The binder covers a surface of the Activator of Hsp90 ATPase-like protein from Rhodobacterales where hydrophobic strand residues lie between acidic loops and a glutamate-bearing helix. All structures and outcomes here are computed rather than measured, so every effect on binding is a prediction.

Target sequence: MTDTKTLTFSRTLAADPDRVATALTNAAARMEWGTPDADMVVLIDGQPDPAPGVREVSTCGPRDNPYVTVHTDWIEITPSRISYAETLIAEGDAFATSLAIFTLTATGARTDLDATILVASFAGEEALAEVEGGWTHTIESLSQYVA

Starting binder: MFYFLKKFLKELAKEHPDAKAFTEALLEYAKEKGNDDLYEEFKKIAEKYPDPDASKQKIVDDAMKAMLLVRIRANR

Folding the sequences together gives this model.
């Protein structure tokens, strides 16, 4: 059974759009701010520059065994829009995918961030809820990181 | 994606004084849910960590993986 949900987030971030876009795309930045907490890691394997059509492969999970593989397929990388598909894989099975679209609008020295995220779970409603919680945390972490 | 699972497991670990009590609580949780596949995974974890002084954090990490995998298998 496939479960889907569209998430929306709006935040005014205390950084200009360039800094926000860099935080969203730069591998080192994302490994720093992109984990749920200090017990978890995001490890980005092979780091070609983000560009439309490029697949990034990473892992995440506990520090001693980050057992989730993540495919990030970059779609748009412009000054005002970052979009990508993110697919979560464990033991060879894709269990969720998200299409994320971030719109960055300058507002003085700050950025108005609007995120629309279409989530699909292939592992039931509980997995959908986990992915939604992960996106909520991700938006808060980004806000704190760029401030 | 690990947010709610990890929070649940860490709170459960805090409620129990040692690794044995924690793994017994995991087995009771799976039993209360009627989830035989999860019960079997938690049983493997209990067998892997028989020492009451074992790291509860390692048990949390293993239990998170087990809960994810059971969800994946149930929806194949």

The binder's N-terminus and helix 1 meet target Glu130 through backbone hydrogen bonds, and target Asp37 and Asp39 through lysines. Helix 4 lays Leu68 and Ile72 against target Phe95, with arginines reaching the surrounding carboxylates. Residues belong to the binder unless marked as the target's. Each trial modifies the reference, the best design so far, initially this starting sequence.

Trial 1, F4D/Q57Y, is predicted to be harmless. Phe4 in helix 1 rests on target Ala129, Glu130 and Gly133; aspartate gives up that packing and a backbone hydrogen bond, and brings like charge near the glutamate. Tyr57 finds no lasting partner. New contacts from Tyr3 to target Pro36 and His137 may compensate.

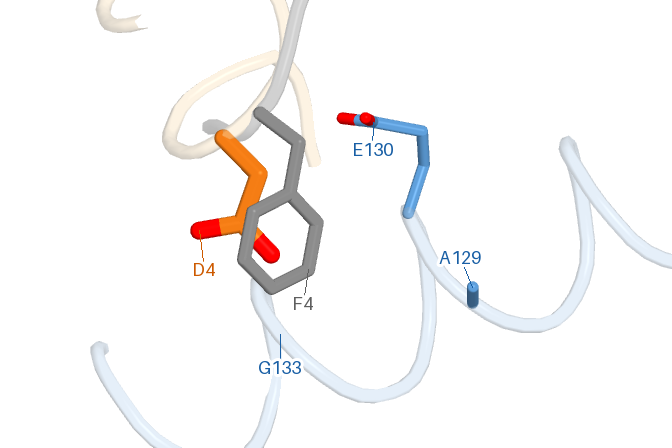
F4D beside target Ala129, Glu130 and Gly133, with the old side chain gray, the new one orange and target residues blue. In every panel, a dashed line is a polar contact in that particular model; the text goes by what most predictions agree on, which may be fewer bonds.

With K6F/R71W in trial 2, predicted affinity is essentially unchanged. Position 6 loses salt bridges to target Asp37 and Asp39, and position 71 those to target Glu126 and Glu130. Both rings settle against the same patches, suggesting that packing can substitute for charge pairing.

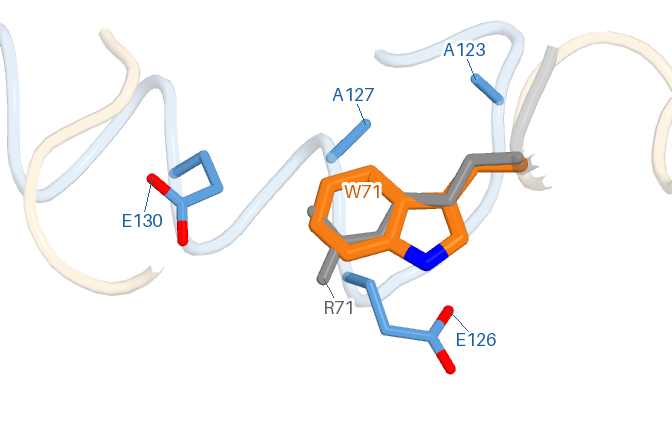
R71W with target Glu126, Ala127 and Glu130.

Trial 3, L68Q/L69F, ranks far lower. The leucines contact target Phe95 and Glu91, respectively, whereas the variant cannot be placed reliably. Polarity against the target's aromatic ring, or extra bulk next door, could be responsible.

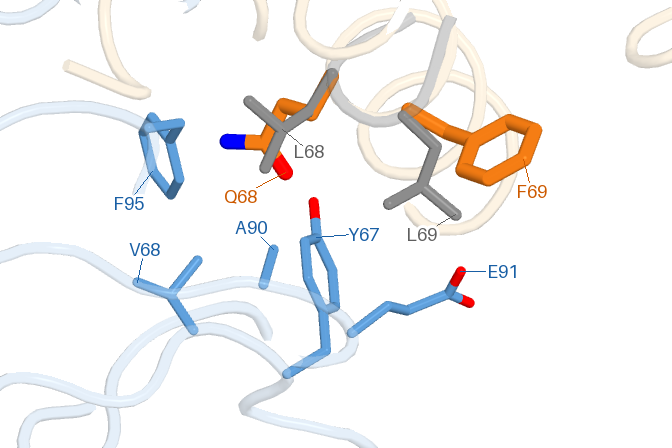
L68Q/L69F overlaid on the reference pose, near target Glu91 and Phe95.

In trial 4, the predicted effect of K6Y/F8H/K43L is neutral. Tyr6 trades the lysine's salt bridges for a hydrogen bond to target Asp37 and packing that extends to target Pro36. Phe2 shifts toward target Phe95 and Glu130, while positions 8 and 43 stay off the interface.

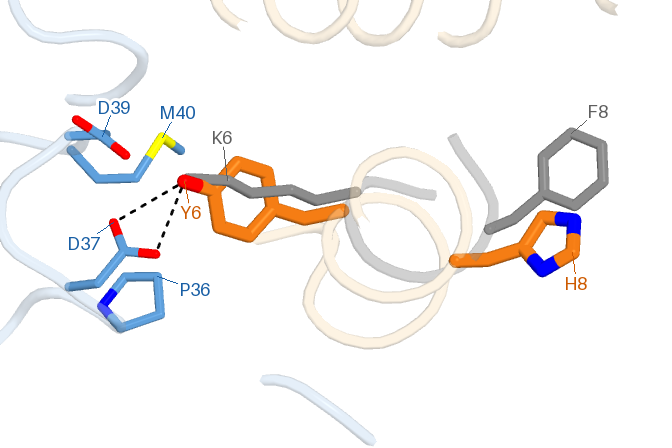
K6Y/F8H with target Pro36, Asp37, Asp39 and Met40.

The modelled interface deteriorates with K10R/K65P/R71N in trial 5. Arg10 preserves the bridge to target Asp39, but Asn71 exchanges its glutamate partners for the backbone of target Ala123. Pro65 loses the hydrogen bond to target Tyr67 and probably strains helix 4.

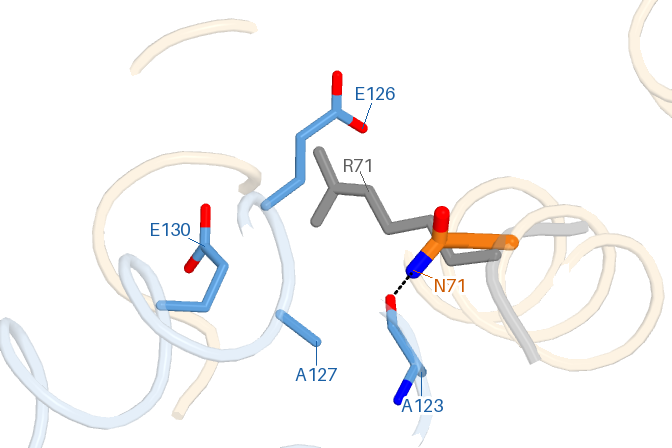
R71N among target Ala123, Glu126 and Glu130.

Trial 6, K65P/L69M, is predicted to be harmful. Met69 touches target Glu91 as leucine does, while Pro65 again lacks the hydrogen bond to target Tyr67. Proline is the likelier culprit, though it is not tested alone.

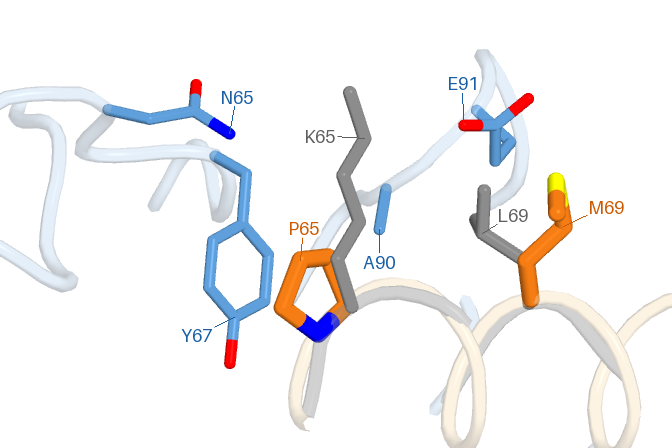
K65P/L69M beside target Tyr67 and Glu91.

Predicted affinity decreases sharply with Q57Y/L68D/L69Y in trial 7. No dependable binding arrangement emerges, so new contacts cannot be read. Replacing Leu68 with a carboxylate beside target Phe95 is plausibly costly, although position 69 again gains a bulky ring.

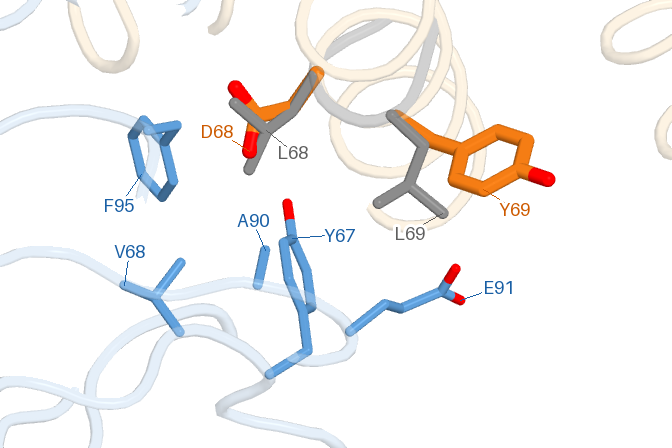
L68D/L69Y superimposed on the reference pose, near target Glu91 and Phe95.

Trial 8, L5M/K65S, ranks much lower. Yet Met5 retains the packing and hydrogen bond with target Glu130, as does Ser65 with target Tyr67; only Met1's contact with target Cys60 disappears. The contacts do not explain so large a drop, though serine's weak helix preference may contribute.

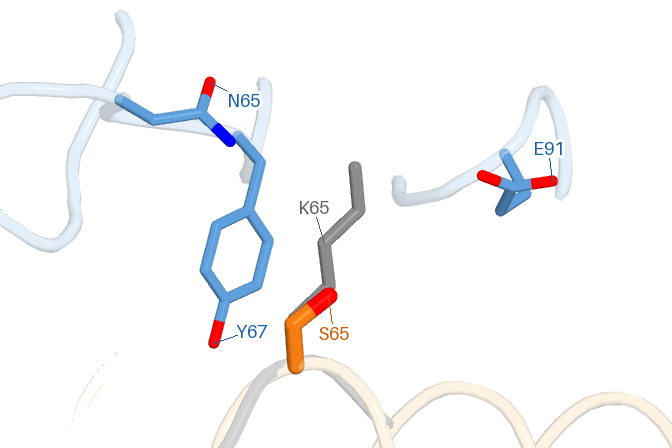
K65S with target Asn65, Tyr67 and Glu91.

D61T/L69A/R71K, trial 9, ranks level with the reference. Thr61 still meets target Pro62, Ala69 still reaches target Glu91, and Lys71 keeps the bridge to target Glu126 while losing the other. Ile72 spreads onto target Ala90 and Glu91. A large side chain at 69 appears dispensable.

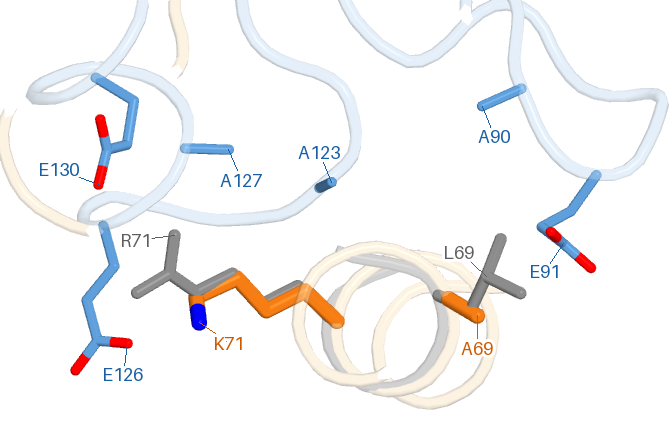
L69A/R71K near target Glu91, Glu126 and Glu130.

For K6G/M64L/R73E in trial 10, the predicted effect is negative. Gly6 abandons target Asp37, Asp39 and Met40, and reversing the charge at 73 removes the bridge to target Glu91. Leu64, like methionine, only grazes the surface. Either loss could account for the decline.

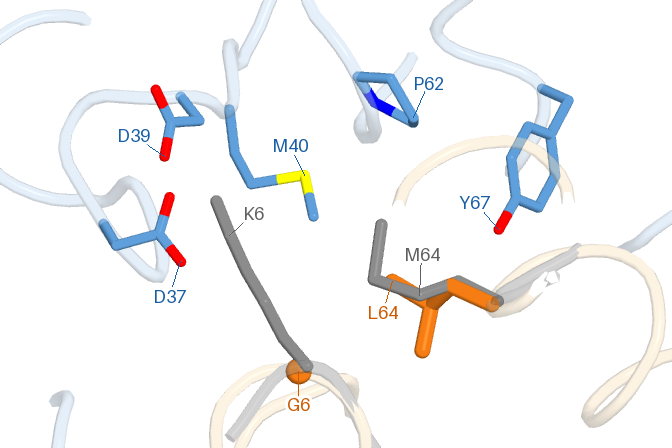
K6G/M64L with target Asp37, Asp39, Met40 and Tyr67.

Trial 11, F4Q/K6M, leaves predicted affinity about the same. Gln4 loses the ring's packing but holds the backbone hydrogen bond to target Glu130. Met6 lies along target Pro36, Asp37 and Met40, and Lys10 picks up that aspartate, perhaps offsetting the lost Lys6 bridges.

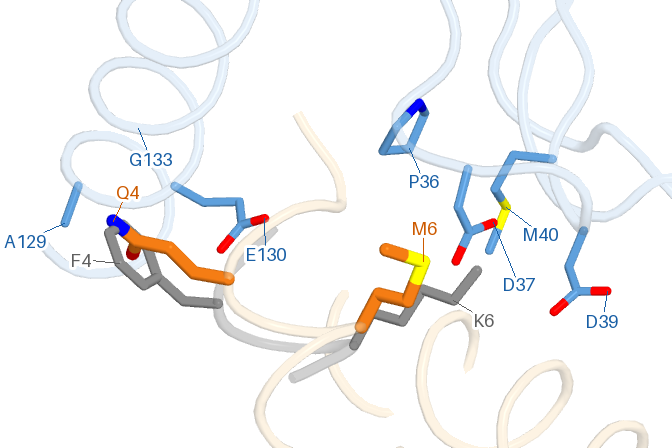
F4Q/K6M beside target Pro36, Asp37, Met40 and Glu130.

Trial 12, D61E/R71Y, ranks lower. The longer Glu61 still touches target Pro62 but approaches the like charge of target Asp64. Tyr71 leans on target Glu126 without arginine's salt bridges. Since tryptophan is tolerated at 71, repulsion at 61 is a reasonable suspect.

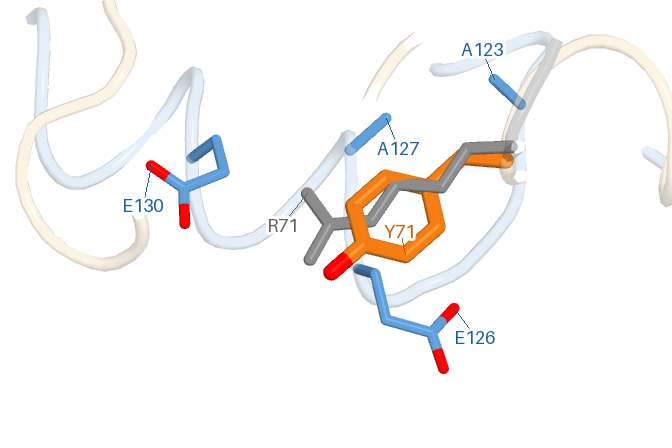
R71Y near target Glu126 and Glu130.

With K65I/R71Q in trial 13, predicted affinity decreases. Ile65 adds contacts with target Pro62 and Asn65 but loses the hydrogen bond to target Tyr67, and Gln71 leaves the glutamates for target Ala123. The extra packing apparently fails to cover these losses.

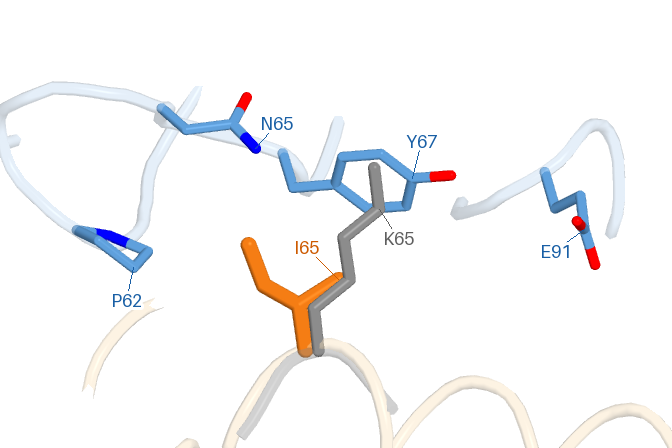
K65I among target Pro62, Asn65 and Tyr67.

The modelled interface improves with F4Y/L5M in trial 14, and this becomes the reference. Tyr4 covers target Ala129, Glu130 and Gly133 just as phenylalanine does, and both new residues keep their backbone hydrogen bonds to the glutamate. These unchanged contacts leave the gain unexplained, and neither replacement can be credited alone.

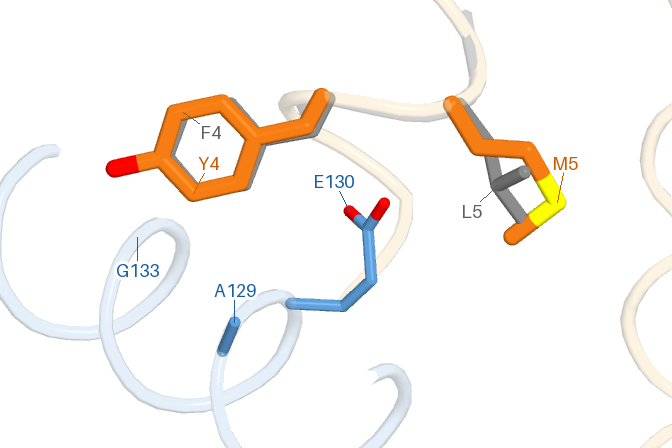
F4Y/L5M beside target Ala129, Glu130 and Gly133.

Trial 15, K6Y/K65M, is predicted to be harmless but is not carried forward. Tyr6 again swaps salt bridges for packing and a hydrogen bond to target Asp37. Met65 loses the bridge that Lys65 makes to target Glu91 in this reference, but keeps its hold on target Tyr67, so charge at 65 seems optional.

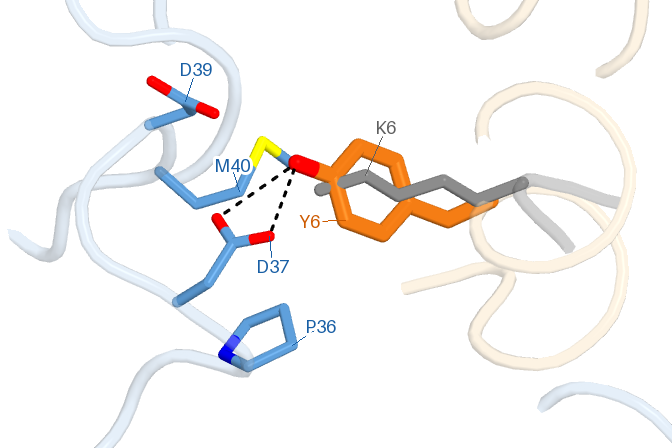
K6Y with target Pro36, Asp37 and Met40.

Predicted affinity increases with K6Y/M64Q/R71I in trial 16, giving a new reference. Where Met64 only brushes the surface, Gln64 nestles against target Met40, Pro62 and Tyr67 and hydrogen-bonds to that tyrosine. Tyr6 repeats its earlier contacts, and Ile71 touches target Glu126 without a salt bridge. Because earlier Tyr6 variants are neutral, Gln64 is an attractive explanation, but no variant isolates it.

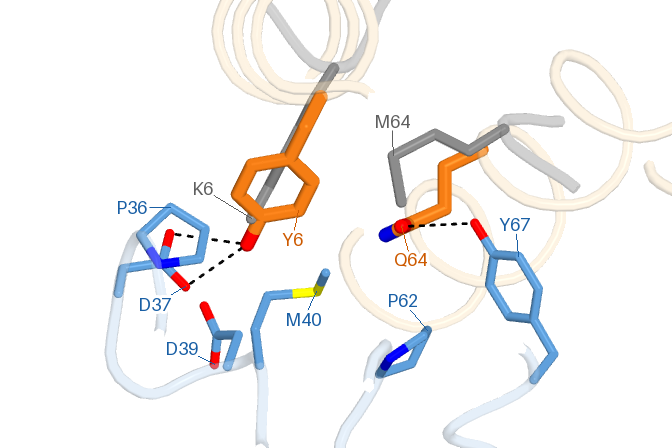
K6Y/M64Q near target Asp37, Met40, Pro62 and Tyr67.

In trial 17, the predicted effect of Y3V/L68K is strongly negative. Val3 keeps its backbone hydrogen bond but no longer reaches target Pro36 or His137. Lys68 stays on target Tyr67 but loses target Phe95, and outlying salt bridges from Lys10 and Arg76 also go. Lost nonpolar packing at either site could explain the fall.

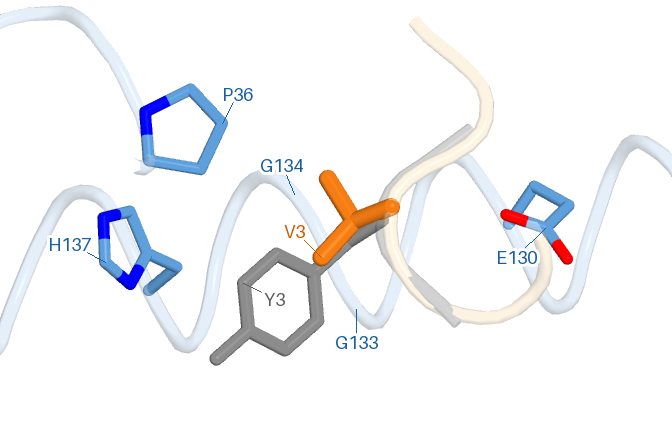
Y3V with target Pro36, Gly133, Gly134 and His137.

The best design is that of trial 16, carrying F4Y/L5M/K6Y/M64Q/R71I. It ranks far higher than the start, and its interface is predicted with confidence.

Final sequence: MFYYMYKFLKELAKEHPDAKAFTEALLEYAKEKGNDDLYEEFKKIAEKYPDPDASKQKIVDDAQKAMLLVIIRANR

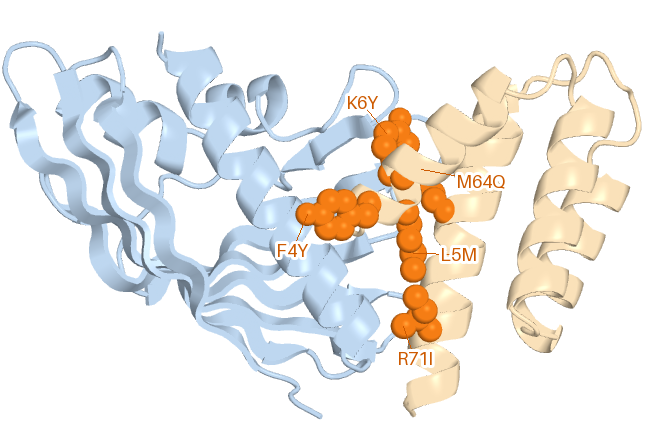
The final complex, with the target pale blue, the binder pale orange and the side chains of F4Y/L5M/K6Y/M64Q/R71I as orange spheres.

The predictions favor a binder that presents the backbone of residues 3 to 5 to target Glu130, with tyrosines at 3 and 4 and methionine at 5 packing around it. Position 6 accepts a long or aromatic side chain against target Asp37 and Met40. On helix 4, they favor Leu68 and Ile72 over target Phe95, a hydrogen-bonding glutamine at 64, and a long, helix-friendly lysine or methionine at 65 beside target Tyr67. Lys10, Arg73 and Arg76 complement the acidic rim, whereas position 71 need not be charged.

The clearest thing to avoid is a polar or charged residue at 68, present only in variants that rank far lower. Also suspect are proline, serine or isoleucine at 65, aromatics at 69, valine at 3, glycine at 6, and glutamate at 61 or 73, though each is inferred from replacements made in combination.